Side-chain recognition between a minibinder and an archaeal 16S rRNA aminocarboxypropyltransferase

The target, an archaeal 16S rRNA aminocarboxypropyltransferase: MIPVIIYDKCQCDPKKCTAKRMLKFGLGREAKTLGAIPSGSIVLSPFSDRALSPADIGHAHKGLVVMDLTWTNIDEFPRLRRVEERALPYLLASNPINWGRPMELNSAEAVMAALIILGQREQAETFMGRFNWAPEFMRLNGAMLDDYSKAKDSTEVVRIQNEYIESVTGGNSGSDDSSDRESRQSSSS

The starting binder, 63 residues long: RREAIMELLRYLIKVKGFRRYIFLYSLVRKAKDEESLRKGLREKFTDEQVEKLVRIWRKIKAQ

Co-folded model of the target and the binder:
């Protein structure tokens, strides 16, 4: 199993914070300081220019780090040395607060997605009984996660993501807004 | 247009690619008002791009 490492500096409600819940359930271990983050590990970062891909598995065995903290600009995100920063590709949130919103995953959704992309589906399955939203996460994202997990590298993950985004917005045919008529039931094909 | 959020993603990809993609997306989504949005977008986008992003943001907020 990949070492899941949680750097938690968020002042969120402990009962609602998925980072704290992952620690409680033994799904990861805490890094209390930046120095506790292993060299060469993968760090999920909103500022990374590089999408997470299956090619990152070697680094992920040193650690998969989620940073649960509040930030409004790049200076508030810790400057980390000797790590591999990665951003998740396009995915849909399944938590009750942000259900269906792209790119608004909580920490546990982010770790689950990362594990699947890295080919660690058995480890990701350990989340299913611990978070009520986890089955819905797989229902919403399963096809995308499967495609991302088969990608050769970060470049291919980005290509796959862009194809999904294009298919939802009607492709490259310019300004097309014919899909905007009601609340929901988006067609994601 | 069905989903202004997807318009935001497409536009960010068009003008910035994957560069700081999650951060830029989050910056727009979390803006509480137009003034704070414009302040966060300046220095990162041209004036024309800022106006486009503000128009998209208005659509998101209207939902």
């Amino acid at each position: 199993m990949i070492p899941v490492i949680i750097y938690d500096k968020c002042q969120c409600d402990p009962k609602k914070c998925t980072a704290k819940r992952m620690l409680k359930f033994g799904l990861g271990r805490e890094a209390k300081t930046l120095g506790a983050i292993p060299s060469g590990s993968i760090v999920l970062s909103p500022f990374s220019d590089r999408a997470l891909s299956p090619a990152d598995i070697g680094h992920a065995h040193k650690g998969l780090v989620v940073m649960d903290l509040t930030w409004t600009n790049i200076d508030e995100f810790p400057r980390l040395r000797r790590v591999e920063e990665r951003a998740l590709p396009y995915l849909l949130a399944s938590n009750p607060i942000n259900w269906g919103r792209p790119m608004e995953l909580n920490s546990a959704e982010a770790v689950m997605a990362a594990l699947i992309i890295l080919g660690q589906r058995e480890q990701a399955e350990t989340f299913m009984g611990r978070f009520n939203w986890a089955p819905e996460f797989m229902r919403l994202n399963g096809a995308m996660l499967d495609d991302y997990s088969k990608a050769k590298d970060s470049t291919e993950v980005v290509r796959i993501q862009n194809e999904y985004i294009e298919s939802v917005t009607g492709g490259n045919s310019g300004s097309d807004d014919s899909s905007d008529r009601e609340s929901r039931q988006s067609s994601s094909s | 247009r069905r989903e202004a959020i997807m318009e935001l993603l497409r536009y960010l990809i068009k003008v910035k690619g994957f560069r700081r993609y999650i951060f830029l997306y989050s910056l727009v989504r979390k803006a509480k008002d137009e003034e704070s949005l414009r302040k966060g977008l300046r220095e990162k986008f041209t004036d024309e791009q800022v106006e486009k992003l503000v128009r998209i943001w208005r659509k998101i907020k209207a939902q």

The site combined target loops around Asp49, Tyr90 and Pro102 with a helix bearing Val158, Gln161 and Ile165. The binder's first helix lay against target Tyr90, Pro102 and Ile165, the following loop met Asp49, and its second helix reached Pro46, Phe47 and Met103. All structures and effects on binding described here were computed predictions, presumably reasonable but never measured. Each variant was compared with the parent sequence, meaning the best design up to that point.

The first variant combined Met6Tyr with Ser26Arg and ranked far better. In the binder's first helix, Met6 had rested against target Tyr90, Ile165, Val168 and Thr169. Tyrosine kept the Tyr90 and Val168 contacts and added a hydrogen bond to Tyr90. In the second helix, Ser26 had lacked a lasting partner, whereas the longer arginine reached the backbone of target Met103. Either new hydrogen bond could have contributed, and both edits entered the parent sequence.

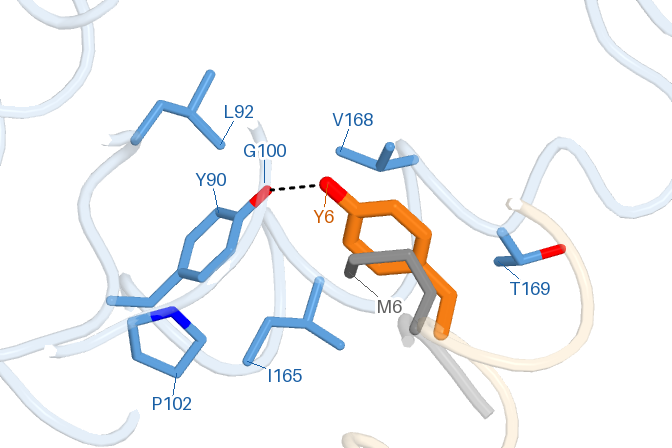
Met6Tyr, with the old side chain in gray and the new in orange, near target Tyr90, Ile165 and Val168 in blue. Each close-up shows one of several predicted models, with close polar atoms joined by dashes; some don't hold up in repeat predictions, and the text doesn't count them.

Lys44Tyr, in the binder's third helix, was predicted to be advantageous and was carried forward. Neither side chain made persistent contact with the target, so the contacts did not explain the gain.

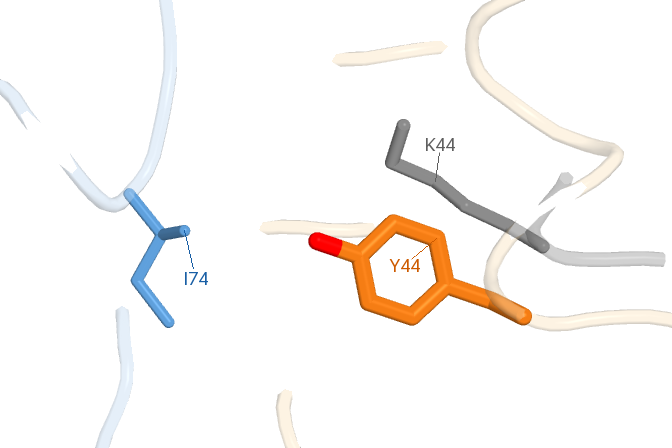
Lys44Tyr, shown with target Ile74.

Arg20Val was strongly disfavored by the calculation. Arg20, in the binder's loop, had laid its side chain against target Phe47 while its backbone hydrogen-bonded to Asp49. With valine, the binder could not be placed reliably. A short, β-branched residue may have both lost the Phe47 contact and disturbed the loop's backbone geometry.

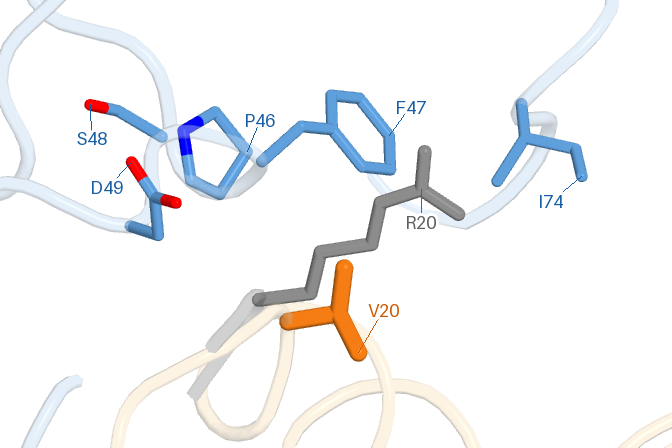
Arg20Val beside target Phe47, Ser48 and Asp49.

Arg20Tyr together with Ile22Val ranked worse. Tyr20 only grazed target Phe47, Ser48 and Asp49, without the backbone hydrogen bond. In the second helix, Val22 still met target Pro46 and Met103 but, being one carbon smaller than isoleucine, no longer reached Ala87 and Leu88. Either loss could have been responsible.

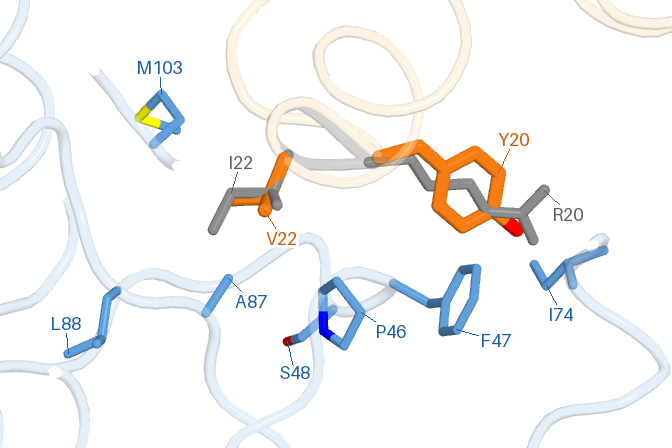
Arg20Tyr and Ile22Val among target Pro46, Phe47, Ala87, Leu88 and Met103.

With Arg20Phe and Tyr25Ser, predicted affinity was far lower. In the parent sequence, Tyr25 had covered target Pro102 and Met103 and hydrogen-bonded to the Pro102 backbone. Serine was probably too short to do the same, but no dependable complex emerged, and its effect could not be separated from that of replacing Arg20.

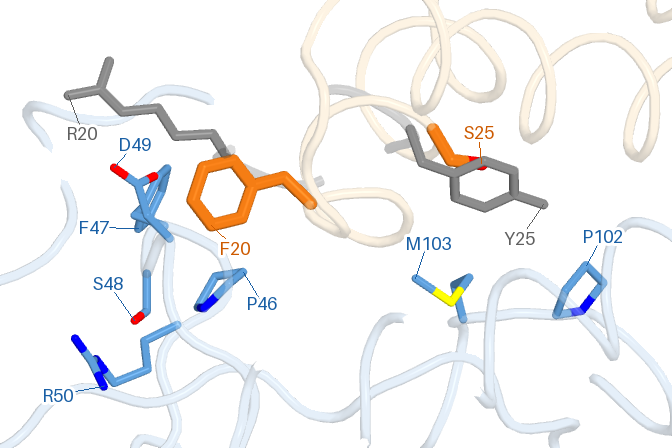
Arg20Phe and Tyr25Ser, overlaid on the parent's pose, with target Phe47, Asp49, Pro102 and Met103.

Arg10Met was predicted to be damaging. From the binder's first helix, Arg10 had formed a salt bridge with target Glu166 and a hydrogen bond to the backbone of Ile165. Methionine lay against Ile165 and Thr169 but could supply neither polar interaction. New contacts elsewhere, from binder Tyr6 to target Thr169 and from binder Arg20 and Phe23 to target Ile74, apparently did not compensate.

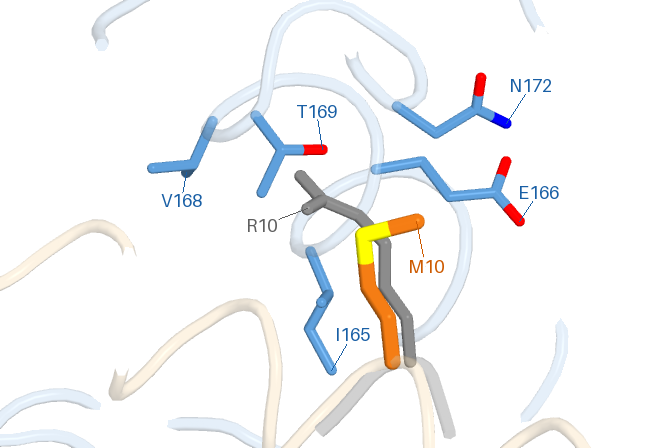
Arg10Met facing target Ile165, Glu166 and Thr169.

The variant carrying Arg10Tyr and Arg20Tyr ranked far worse and gave no trustworthy arrangement of the two proteins. Neutral tyrosine could not replace the salt bridge to target Glu166, and Tyr20 had earlier sat only loosely near Asp49. Weakening two separate attachment points plausibly explained the size of the drop.

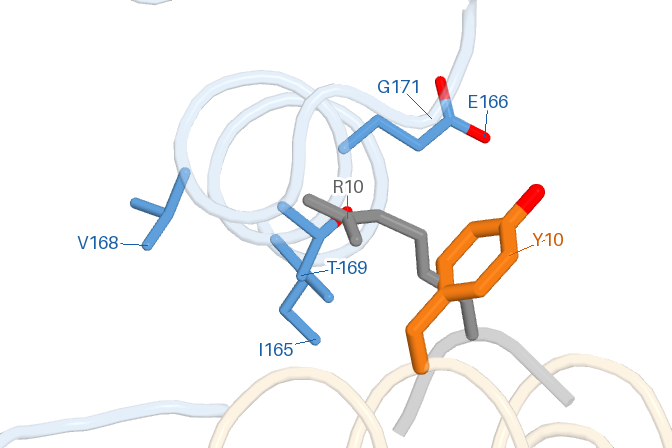
Arg10Tyr near target Ile165, Glu166 and Val168.

The calculation strongly disfavored Arg1Lys with Phe18Lys, leaving the binder's position uncertain. Arg1 had no regular partner on the target, whereas Phe18 had nestled among target Asp49, Arg50, Ala51, Ala87, Pro89, Val158 and Gln161. Exchanging that ring in the binder's loop for a flexible, charged chain was the likelier cause.

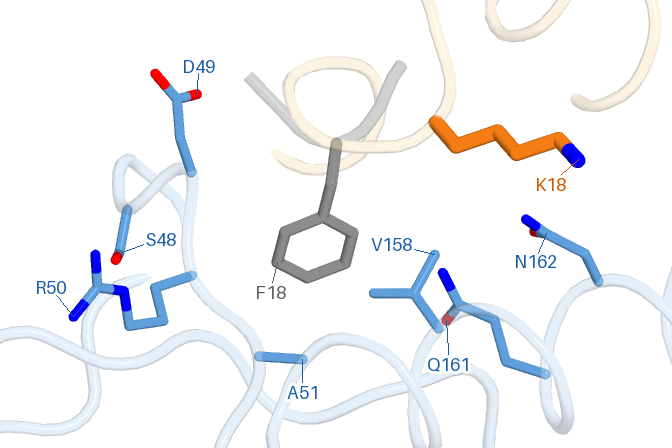
Phe18Lys among target Asp49, Arg50, Ala51, Val158 and Gln161.

Arg19His with Lys30His gave higher predicted affinity, and both edits joined the parent sequence. In the loop, His19 kept arginine's contact with target Asp49 and added a hydrogen bond to it. In the second helix, His30 hydrogen-bonded to target Glu104, where lysine had made no lasting contact. The salt bridge to Glu104 passed from binder Arg29 to Arg26, and binder Tyr25 lost its hydrogen bond to target Pro102. Histidine can donate a hydrogen bond to a carboxylate, which may have suited both acidic partners, although neither edit was tested alone.

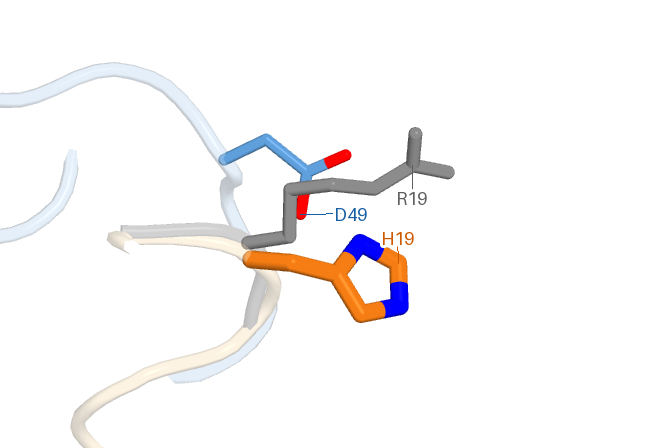
Arg19His beside target Asp49.

Tyr6Arg combined with Arg29Pro was predicted to be severely damaging, and no bound structure could be assigned with confidence. The first edit removed the ring and hydroxyl that had engaged target Tyr90. The second removed a positive charge close to target Arg101, potentially a relief, but placed proline in a helix, where it cannot donate a backbone hydrogen bond. Either the lost contacts or a distorted helix could have dominated.

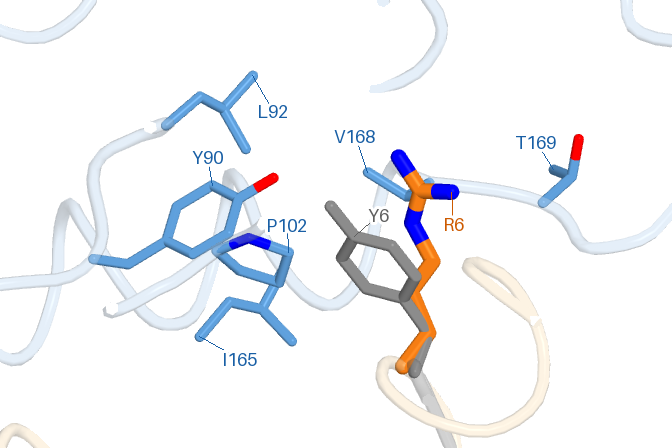
Tyr6Arg, overlaid on the parent's pose, with target Tyr90, Pro102 and Val168.

Glu3Arg with Phe18Tyr ranked far worse. Binder position 3 only brushed the target before and after. Tyr18 kept phenylalanine's neighbors and added a hydrogen bond to the backbone of target Leu88. Binder Arg2 and Tyr25 gained bonds to the target backbone, while Arg10 lost its bond to target Ile165 and Tyr25 its packing against Pro102. The contacts did not readily explain so large a drop, although the hydroxyl may have been costly to bury.

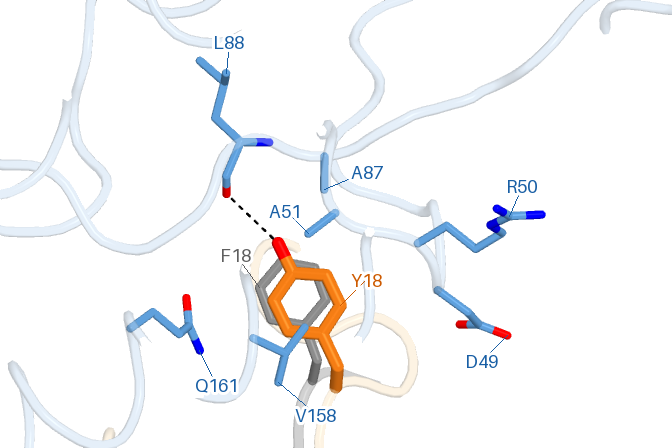
Phe18Tyr among target Asp49, Ala51, Ala87, Leu88 and Val158.

Predicted affinity fell steeply for Tyr6Met with Arg10Trp. Met6 touched target Tyr90, Ile165 and Val168 but made no hydrogen bond to Tyr90. Trp10 lay against target Ile165 and Glu166 without arginine's salt bridge or its bonds to the Ile165 and Val168 backbone. Binder Tyr21 also lost contact with Ile165. Packing alone seemed a poor substitute for the first helix's polar interactions.

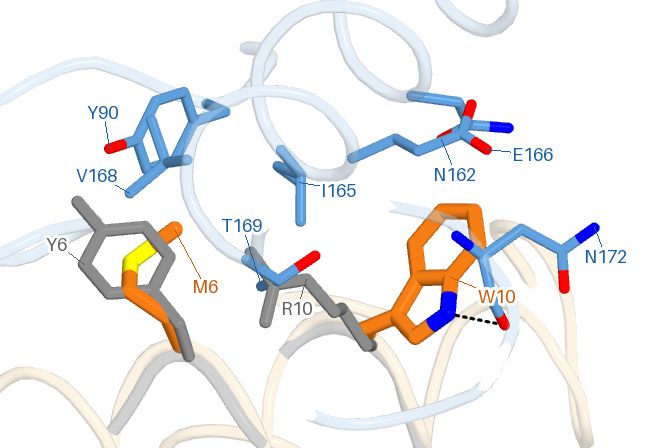
Tyr6Met and Arg10Trp facing target Tyr90, Ile165, Glu166 and Val168.

Tyr6Asn with Phe18Ile was heavily disfavored by the calculation, which produced no reliable complex. Asparagine was probably too short to stand in for tyrosine at target Tyr90, and branched isoleucine may have fitted poorly where a flat ring had lain between target Ala51 and Val158.

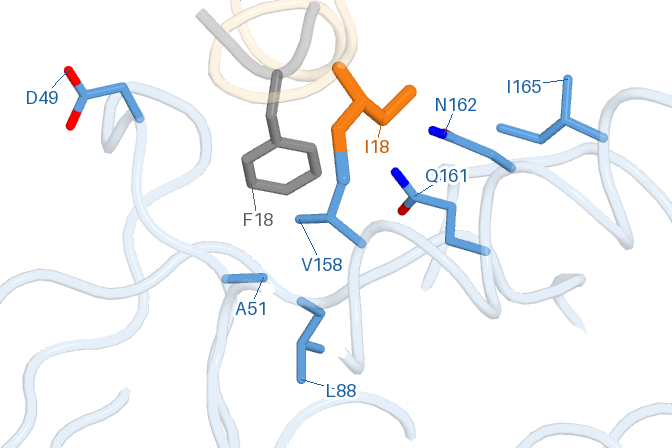
Phe18Ile near target Asp49, Ala51, Val158 and Gln161.

Glu3Leu was predicted to be tolerated, ranking about level with the parent sequence, and was not retained. Glutamate had skimmed target Gly171, and leucine similarly skimmed Gly170 and Asn172, consistent with a peripheral position. Binder Tyr25 regained its hydrogen bond to target Pro102 without evident benefit. This tolerance pointed toward Phe18Tyr as the cause of the earlier paired loss, though arginine at position 3 need not behave like leucine.

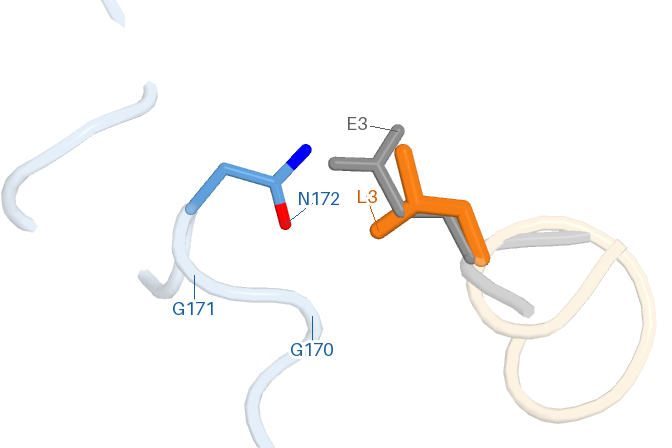
Glu3Leu beside target Gly170, Gly171 and Asn172.

Leu9Glu with Phe18Val ranked far worse, with no credible placement of the binder. Leu9, in the first helix, had occupied a nonpolar patch formed by target Tyr90, Pro102 and Met103, where a carboxylate would presumably be expensive to bury. Valine probably also left much of Phe18's space unfilled.

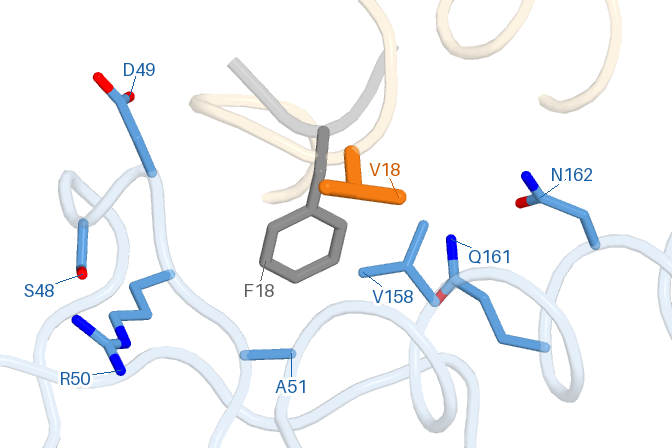
Phe18Val, overlaid on the parent's pose, with target Asp49, Ala51, Val158 and Gln161.

Tyr6Phe alone was predicted to be highly damaging. The ring still rested against target Tyr90 and Val168, but the hydrogen bond to Tyr90 disappeared. Elsewhere, binder Phe18 gained contact with target Pro89, and binder Tyr21 lost contact with target Ile165. Because only a hydroxyl had been removed, this was the clearest evidence that the hydrogen bond mattered, in agreement with the other variants at position 6.

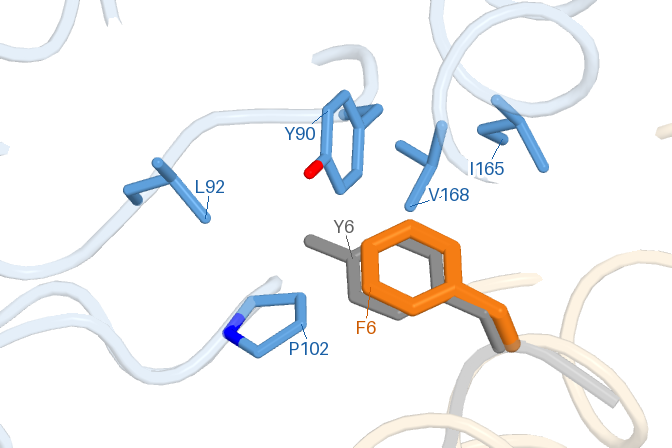
Tyr6Phe near target Tyr90, Leu92 and Val168.

The best design carried Met6Tyr, Arg19His, Ser26Arg, Lys30His and Lys44Tyr, and ranked far better than the start. Its sequence was: RREAIYELLRYLIKVKGFHRYIFLYRLVRHAKDEESLRKGLREYFTDEQVEKLVRIWRKIKAQ

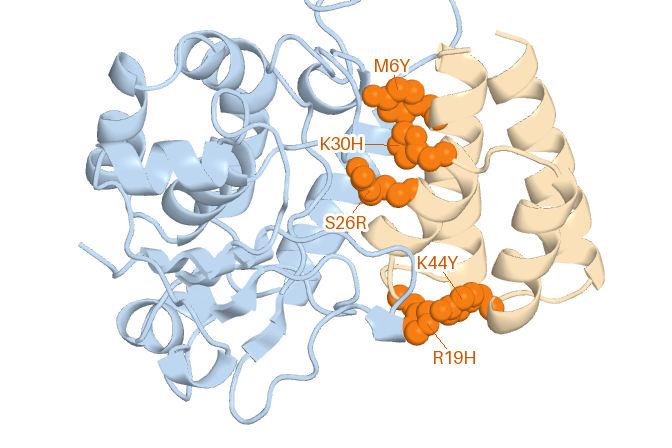
The final complex, with the target in pale blue, the binder in pale orange and the side chains that differ from the start as orange spheres.

Taken together, the predictions favored a binder that combined close packing with specific polar bonds. Single edits supported tyrosine at position 6 to hydrogen-bond with target Tyr90, arginine at 10 to engage Glu166 and the nearby backbone, and arginine at 20 in the loop facing Asp49. Tyrosine at 44 was also favored, for no reason visible at the interface.

Paired edits, less decisively, favored phenylalanine at binder position 18 between the target's loops and helix, and leucine at 9, isoleucine at 22 and tyrosine at 25 around target Met103. They also favored histidine at 19 for target Asp49, and arginine at 26 and histidine at 30 for target Glu104. The calculations argued against trading the polar bonds at 6 and 10 for packing alone, replacing Phe18 or Arg20, shrinking or charging the nonpolar contact residues, and putting proline in the second helix.